Researcher: An asparagine in a loop of the target, a Type II methyltransferase, sits among aromatic and aliphatic residues at the site facing our 88-residue minibinder.

The target sequence is: MKTIITLSKAQRREIPERFRRDDNRFSETLVEHFLEEYTRKGDIVLDIFAGLGTTLFVAEDMERIPYGIEYDEQRCNYIKENLEHKENILHGDALKLFEYNIPKCDFCLTSPPYMPKDDIENPFTAYSTQGSYKQYLQDYGKIYKQVKQIMKPGTTIVVEVSNLKNHGEVTTLAWDVSKEISKVLHFEGEIVIKWENVNTETNDGIYGYGYDHSYCLVFRNK

The starting binder is: LKEKLKNAKVVSGGQNSDSEELKEDVKKLMGPSSLEDLVKFVEKHPELSHGVFILEKDGEKYRVQVTRIKDKDKDKDKFEIDVEKLEL

Folding the sequences together gives this model.
């Protein structure tokens, strides 16, 4: 696989107005690319931070079997209302992944919630509880130990994440997350996603500094 | 390994359904339950393609998955049991 790929951020699925103000949806083209490369029809695809369900909907459209977890009840209910496999999306906590009725999976693809290094709200509870960047990184280890045991041997786990820049301060999120997950899973390297048609000079402080790139961290369950 | 889980205790049973009957049946499984009891639970709920349970024995935890195997010939469903010791 190439280690630098160009993809579109365009979204084909319409979402209700109540979600549009906070629309940070995972890229449909990114999901399509990785599902085509790593999966076949009938494969079980896991997203433990489902959000508004992009991974699950694309997987379903490609005749894969989606499974997902989403902490936010409103987002989870949206997915249940629109997913044919509605029983496979769970309102739940990724830290309790073992306890959920999820079969052994063939592929895991997710874009986790982000946390700037100075933030005090826990992304893994949809920002409903207090947290810290240190605890957030430690929780990746706990979560991915569980992912390792739920994934079939020899399968791939992909995490889409960017470095962040808020008010001139850089959080090395992609690098820190890759280091934490590498303690549990075999790190095969990053793939740089170049986003088409982005305005780089106006987007300080969120993903990829100007929204022009992201990382897909590729791990294998050896 | 299945033999080792004789007399193990169910400490958690995942479910992917809002069914009140299923929720009540899960509560009945908590505590001492056999692997056969887990199979019977999945069998009783035909909407379940599988069931996942956490069992405890001698201070160790095990993830048990019961998978429904559909037969092309309309025979009775078969059930496969996979057991994995948790390393947390």
């Amino acid at each position: 696989m190439k280690t630098i790929i160009t993809l579109s951020k365009a979204q084909r699925r319409e979402i209700p107005e109540r979600f549009r103000r906070d629309d940070n949806r995972f890229s449909e083209t990114l999901v399509e690319h990785f599902l085509e490369e790593y999966t076949r029809k009938g494969d079980i695809v896991l997203d433990i931070f489902a959000g508004l369900g992009t991974t699950l909907f694309v997987a379903e459209d490609m005749e894969r079997i989606p499974y997902g977890i989403e902490y936010d009840e409103q987002r989870c209910n949206y997915i249940k209302e629109n997913l044919e496999h509605k029983e496979n999306i769970l309102h739940g906590d990724a830290l309790k992944l073992f306890e959920y009725n999820i079969p052994k999976c063939d592929f895991c693809l997710t874009s986790p919630p982000y946390m700037p290094k100075d933030d005090i709200e826990n992304p893994f509870t949809a920002y409903s509880t207090q947290g810290s960047y240190k605890q957030y990184l430690q929780d990746y280890g706990k979560i991915y130990k569980q992912v390792k045991q739920i994934m079939k041997p020899g399968t791939t786990i992909v995490v889409e994440v960017s470095n962040l820049k808020n008010h001139g301060e850089v959080t090395t999120l992609a690098w820190d997350v890759s280091k934490e997950i590498s303690k549990v899973l075999h790190f095969e390297g990053e793939i740089v996603i170049k986003w088409e048609n982005v305005n780089t000079e106006t987007n300080d402080g969120i993903y990829g500094y100007g929204y022009d790139h992201s990382y897909c961290l590729v791990f294998r369950n050896k | 390994l299945k033999e080792k889980l004789k007399n193990a205790k169910v400490v958690s049973g995942g479910q992917n359904s809002d069914s009140e009957e299923l929720k009540e049946d899960v509560k009945k499984l908590m505590g001492p339950s056999s692997l056969e009891d887990l199979v019977k639970f999945v069998e009783k709920h035909p909407e379940l393609s599988h069931g996942v349970f956490i069992l405890e024995k001698d201070g160790e935890k095990y993830r048990v998955q019961v998978t429904r195997i559909k037969d092309k010939d309309k025979d009775k469903d078969k059930f496969e049991i996979d057991v994995e010791k948790l390393e947390l």

How do they meet?

Modeller: Every structure and outcome here is a computed prediction, not a measurement. On binder strand 2, His50 and Val52 hydrogen-bond to that asparagine, Asn101, and His50 also rests against target Tyr67 and Pro103. On strand 3, Arg63 and Gln65 bond to the target backbone. Binder Glu84 forms a salt bridge with target Lys104, and the binder's tail meets target Phe98 and Gln149. Each mutant is compared with the baseline, the best design up to that point.

Researcher: What happens with serine in place of the binder's loop residue Gly14, and phenylalanine in place of His50?

Modeller: That mutant scores about level with the baseline, so neither mutation is kept. Phe50 lies against target Tyr67, Asn101, Ile102 and Pro103 but loses histidine's hydrogen bond, perhaps an even trade. Ser14 only grazes target Asn101.

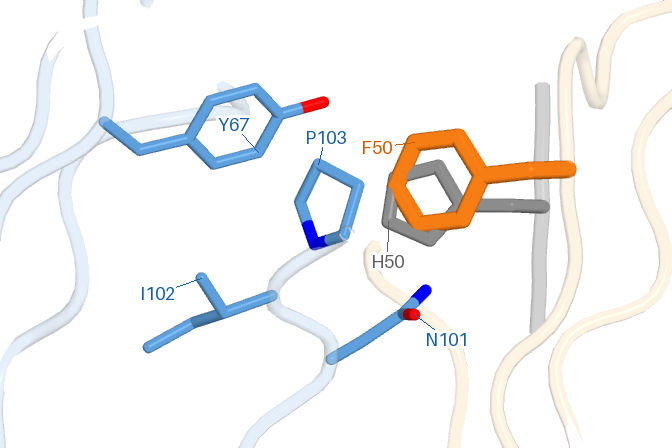
Phenylalanine (orange) in place of His50 (gray), with target Tyr67, Asn101, Ile102 and Pro103 in blue. Each close-up shows one of several predicted models, with close polar atoms joined by dashes; only those that persist from model to model count as bonds in the text.

Researcher: And glutamate in place of Gln15 in that loop, with isoleucine in place of Leu88 at the tail?

Modeller: It scores above the baseline, and both carry forward. The contacts don't explain why: Glu15 adds only a faint touch on target Glu99, while Ile88 loses leucine's packing against target Phe98.

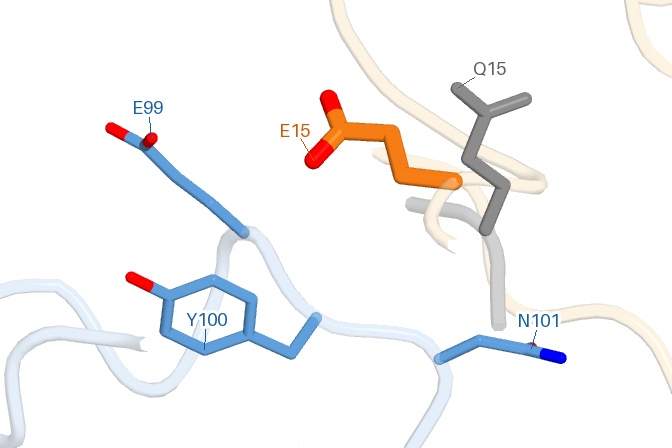
Glutamate in place of Gln15, near target Glu99, Tyr100 and Asn101.

Researcher: What about tyrosine in place of Glu15, with phenylalanine in place of His50?

Modeller: The result is roughly a tie, and the baseline stays. Tyr15 leans on target Asn101, and Phe50 again exchanges a hydrogen bond for broader packing. Binder Arg63 and Ile88 gain packing while Gln65 loses it, so the changes may cancel.

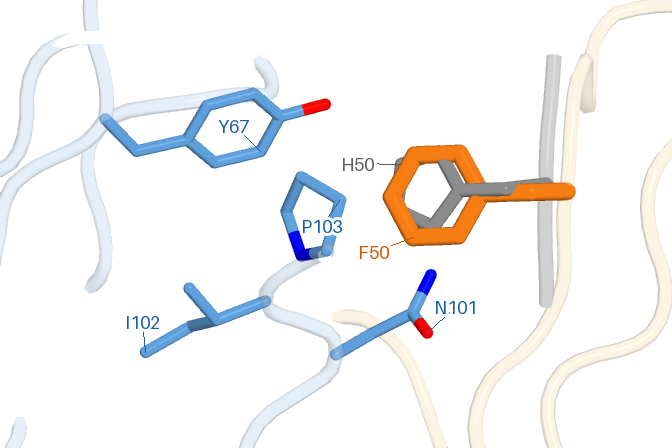
Phenylalanine in place of His50, beside target Tyr67, Asn101, Ile102 and Pro103.

Researcher: How about leucine in place of Ile54 on strand 2, and glutamate in place of Arg63 on strand 3?

Modeller: It scores far below the baseline. Ile54 normally touches target Phe98, and Arg63 bonds to the backbone of target Ile102. The mutant has no reliable pose. Glutamate cannot donate arginine's hydrogen bond, a plausible cause, though leucine's different shape could also contribute.

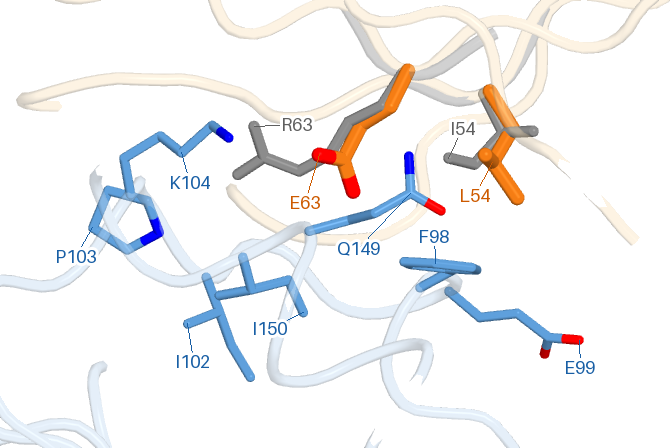
Glutamate in place of Arg63 and leucine in place of Ile54, overlaid on the baseline's pose near target Phe98, Ile102 and Lys104.

Researcher: On strand 2, what comes of serine in place of His50 and isoleucine in place of Val52?

Modeller: This pair also falls far below, and its placement is uncertain. Serine is probably too short to cover target Tyr67 and Pro103 as histidine does, and isoleucine may crowd target Asn101, where Val52 packs and bonds through its backbone.

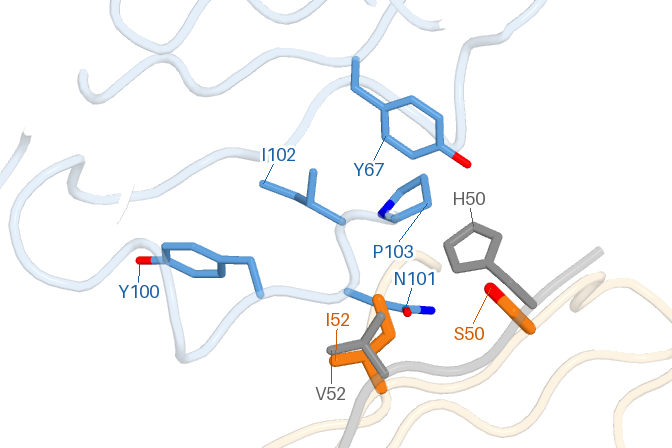
Isoleucine in place of Val52 and serine in place of His50, with target Tyr67, Asn101 and Pro103.

Researcher: And tyrosine in place of His50, with isoleucine in place of Arg63?

Modeller: Again the mutant scores far below the baseline, without a dependable pose. The original side chains bond to the backbone of target Asn101 and Ile102. Isoleucine's side chain cannot hydrogen-bond, and tyrosine's hydroxyl may not fit where phenylalanine does. Either could be responsible.

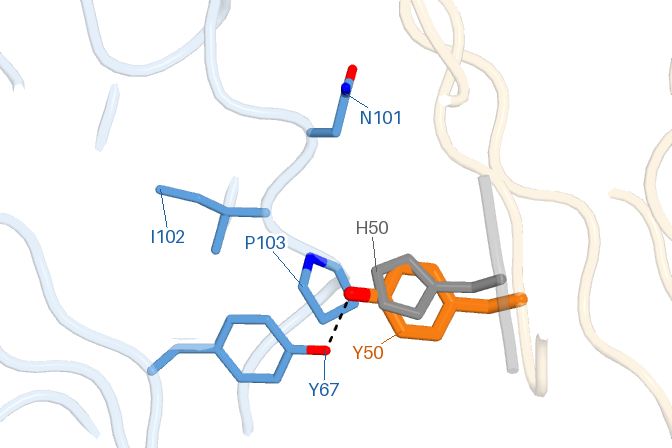
Tyrosine in place of His50, near target Tyr67, Asn101 and Pro103.

Researcher: What about isoleucine in place of Gln65 on strand 3, and threonine in place of Lys85 on strand 4?

Modeller: That scores below the baseline and is dropped. Its docking is unresolved. Gln65 rests on target Pro103 and bonds to the backbone of target Lys104, which needs its amide. Lys85 bonds to target Gln149 through backbone atoms that threonine retains, so losing glutamine seems the likelier cost.

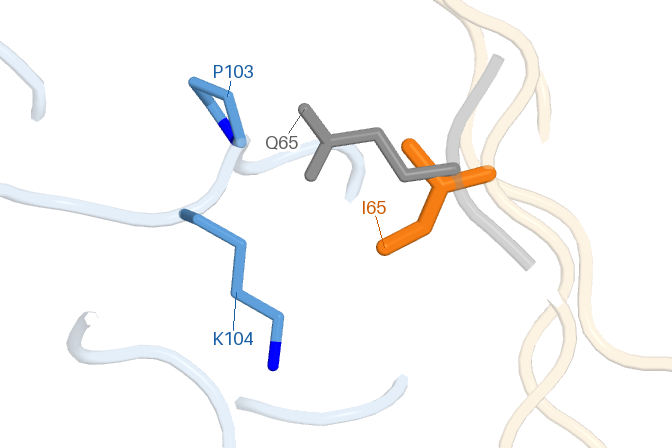
Isoleucine in place of Gln65, beside target Pro103 and Lys104.

Researcher: Back in the loop, what do serine in place of Asn16 and glycine in place of Ser17 do?

Modeller: Together they score above the baseline and are kept. Position 16 moves from target Leu90 to Asn101, and Gly17 skims target Glu87 and Leu90. Binder Glu15 now makes backbone-to-backbone hydrogen bonds with target Glu99 and Asn101 and lies against Tyr100. Smaller residues and glycine's flexibility may let the loop settle along the target chain.

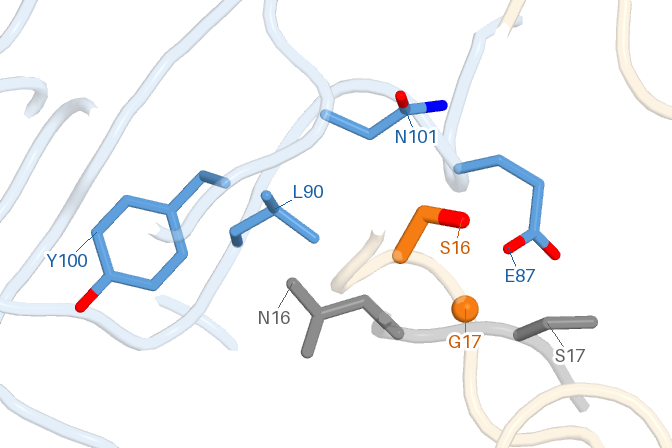
Serine in place of Asn16 and glycine in place of Ser17, with target Glu87, Leu90, Tyr100 and Asn101.

Researcher: And histidine in place of Gly51 on strand 2, with aspartate in place of the binder's own Glu87, in its tail?

Modeller: This mutant scores above the baseline and replaces it. Where glycine hardly reaches target Asn101, His51 packs against it and forms a hydrogen bond, although binder His50 and Val52 give up some contact there. Asp87 keeps the backbone bond to target Gln149. His51 looks the likelier contributor, but is not tested alone.

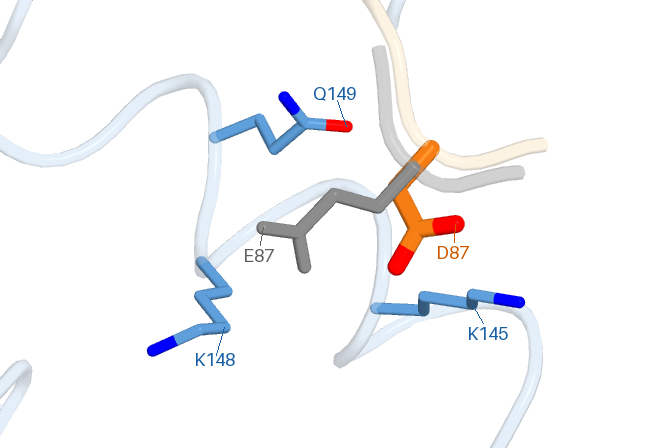
Aspartate in place of binder Glu87, near target Lys145, Lys148 and Gln149.

Researcher: What follows from serine in place of Glu84 on strand 4, and glutamate in place of Asp87?

Modeller: It scores below the baseline, which stands. Ser84 hydrogen-bonds to target Lys104 but loses the salt bridge and a bond to target Gln149. Binder Glu87 loses its backbone bond to Gln149 too. Those losses may outweigh new contacts between binder Arg63 and target Phe98.

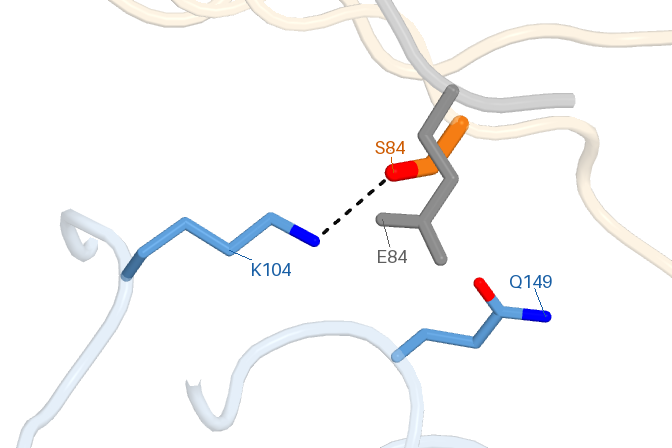
Serine in place of Glu84, with target Lys104 and Gln149.

Researcher: How about lysine in place of Gly14 and threonine in place of Ile88?

Modeller: The pair lands far below the baseline, with no trustworthy pose. Gly14 sits close to target Glu99, Tyr100 and Asn101, where lysine may lack room. Threonine also offers less nonpolar surface to target Phe98, which Ile88 touches in this baseline.

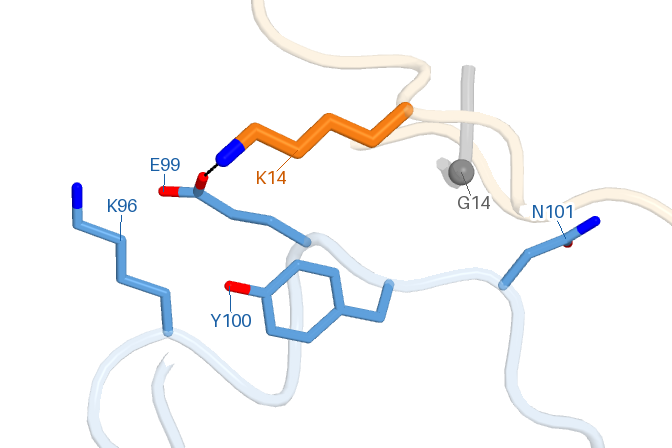
Lysine in place of Gly14, near target Lys96, Glu99, Tyr100 and Asn101.

Researcher: And histidine in place of Asp18 in the loop, with glutamate in place of Asp82 on strand 4?

Modeller: That scores above the baseline, and both are retained. His18 settles against target Glu87, which aspartate only brushes, and binder Gly17 gains a backbone-to-backbone bond with it. Removing a negative charge beside that glutamate plausibly allows a closer approach. The longer Glu82 just reaches target Lys104.

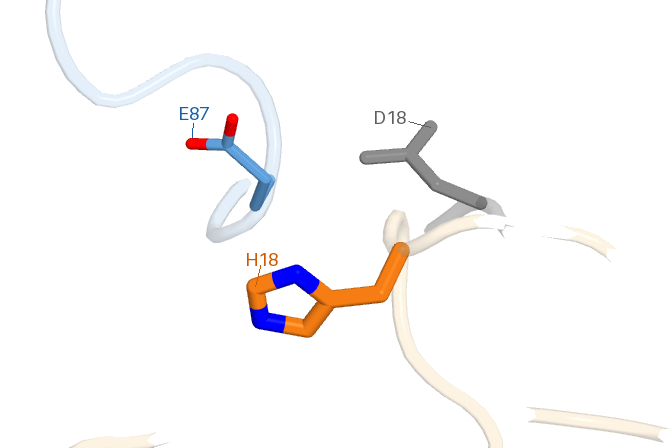
Histidine in place of Asp18, beside target Glu87.

Researcher: What about valine in place of Ile54, and glutamine in place of Glu84?

Modeller: It scores above the baseline and becomes the new one. Val54 packs against target Phe98, which Ile54 by now scarcely meets. Gln84 hydrogen-bonds to target Lys104 and the backbone of Gln149, suggesting that reach matters more here than charge. Binder Lys85 loses its backbone bond to Gln149, while Asp87 gains packing and a salt bridge with target Lys145.

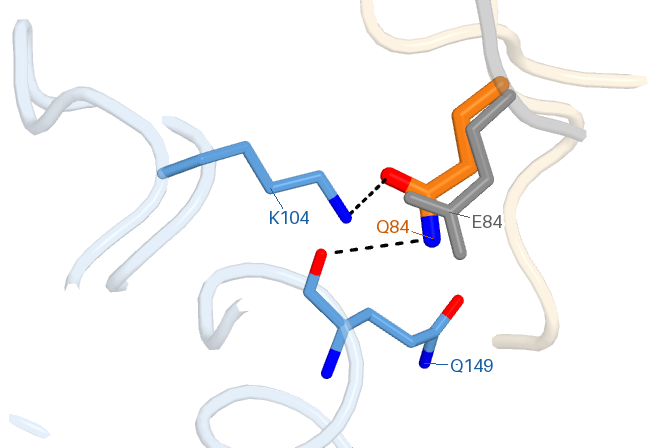
Glutamine in place of Glu84, with target Lys104 and Gln149.

Researcher: And tyrosine in place of Lys85, with leucine in place of Ile88?

Modeller: This one scores far below the baseline. Tyr85, like lysine, only grazes target Gln149. Leu88 gains packing against target Phe98 but loses the backbone bond to target Lys145. Binder Val54 leaves Phe98, and Arg63 picks up target Tyr100 and Ile150. The interface seems to shift, though these contacts hardly explain so large a drop.

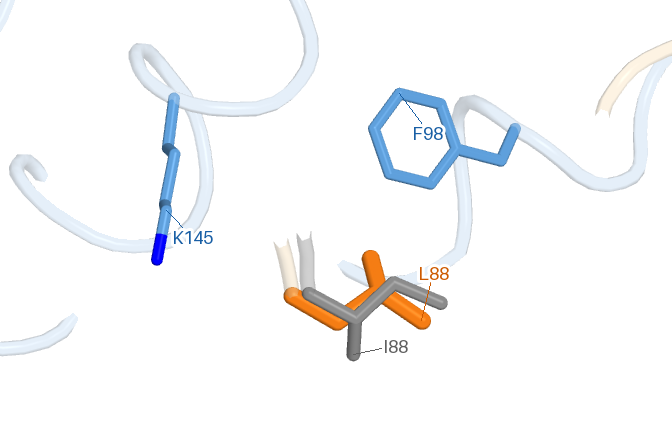
Leucine in place of Ile88, near target Phe98 and Lys145.

Researcher: What happens with tyrosine in place of Gly14 and asparagine in place of Asp87?

Modeller: The mutant comes in far below the baseline and cannot be placed with confidence. Neutral asparagine cannot keep the salt bridge to target Lys145, and tyrosine may crowd the loop where glycine lightly touches the target.

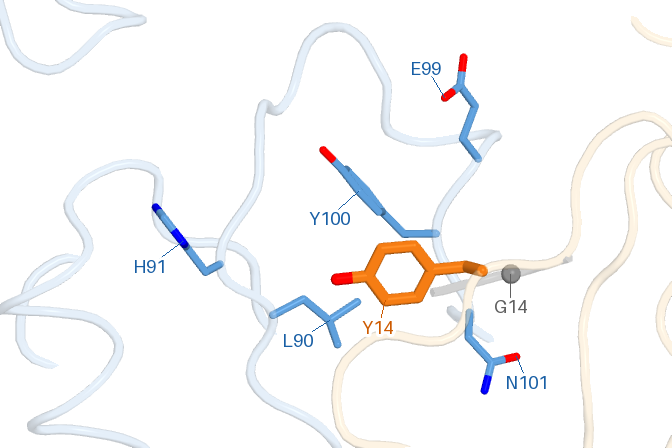
Tyrosine in place of Gly14, with target Leu90, His91, Tyr100 and Asn101.

Researcher: And arginine in place of Gly14, with tyrosine in place of Ser16?

Modeller: It too scores far below, with no settled pose. Both mutations add bulk where the loop runs close to the target, including where Ser16 nestles against target Asn101. They may disrupt the neighbouring backbone bonds.

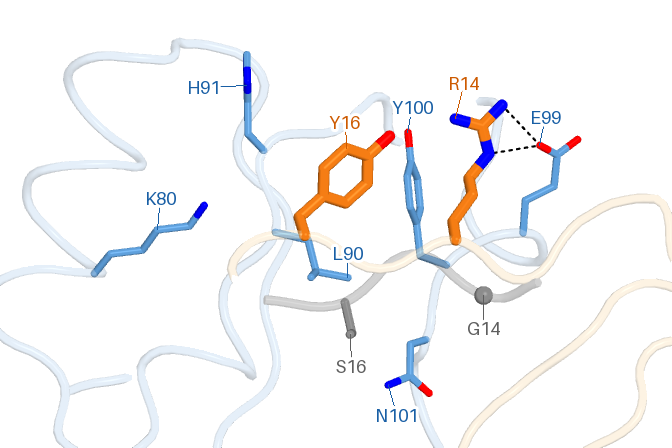
Arginine in place of Gly14 and tyrosine in place of Ser16, near target Leu90, Glu99, Tyr100 and Asn101.

Researcher: How about valine in place of Ser12 on strand 1, and arginine in place of His50?

Modeller: That scores far below the baseline, and its pose is unclear. Ser12 only skims target Phe98 and Glu99, whereas His50 fits against target Tyr67, Asn101 and Pro103 and bonds to Asn101. A long, charged arginine may suit that spot poorly, though valine's effect isn't separated.

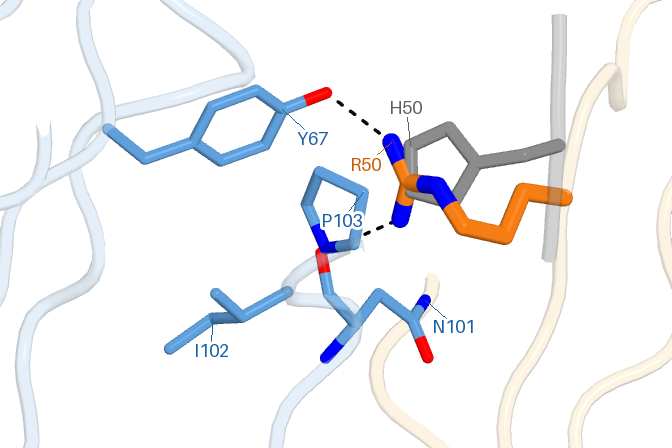
Arginine in place of His50, beside target Tyr67, Asn101 and Pro103.

Researcher: What about glutamate in place of Asp87, with leucine in place of Ile88?

Modeller: It scores about even with the baseline, which is retained. Binder Glu87 keeps the backbone bond to target Gln149 but loses the salt bridge and packing with target Lys145. Leu88 keeps its backbone bond to Lys145 and adds contact with target Phe98, perhaps compensating. Leucine's tolerance here casts suspicion on Tyr85 in the earlier pairing.

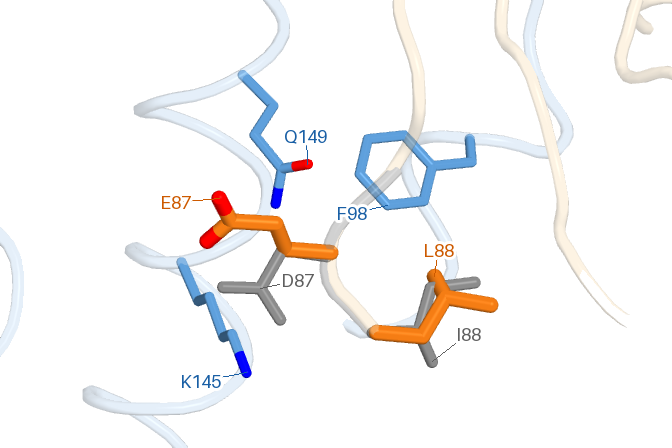
Glutamate in place of Asp87 and leucine in place of Ile88, with target Phe98, Lys145 and Gln149.

Researcher: Which design is best overall?

Modeller: The baseline that acquires Val54 and Gln84, which also carries Glu15, Ser16, Gly17, His18, His51, Glu82, Asp87 and Ile88. It scores far above the start, with a confidently predicted interface.

Its sequence is: LKEKLKNAKVVSGGESGHSEELKEDVKKLMGPSSLEDLVKFVEKHPELSHHVFVLEKDGEKYRVQVTRIKDKDKDKDKFEIEVQKLDI

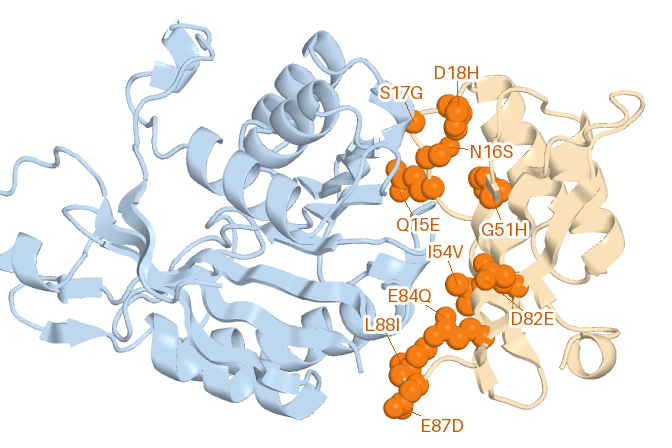
The final complex, with the target pale blue, the binder pale orange and side chains that differ from the start as orange spheres.

Researcher: So what does this target want from a binder?

Modeller: The predictions favor surrounding target Asn101 with binder Ser16, His50, His51 and the backbones of Glu15 and Val52. Small residues at binder positions 14, 16 and 17 appear to let the loop pair with the target backbone, with histidine at 18 facing target Glu87. Position 50 suits a histidine or phenylalanine ring against target Tyr67 and Pro103, while aliphatic Val54 and Leu86 cover target Phe98.

They also favor long hydrogen-bond donors at binder positions 63 and 65, glutamine at 84 spanning target Lys104 and Gln149, and aspartate at 87 beside target Lys145. They disfavor bulk at 14 and 16, serine, tyrosine or arginine at 50, a short side chain at 84, tyrosine at 85, and losing Arg63 or Gln65. Because the mutations come in pairs, each single-position preference remains an inference.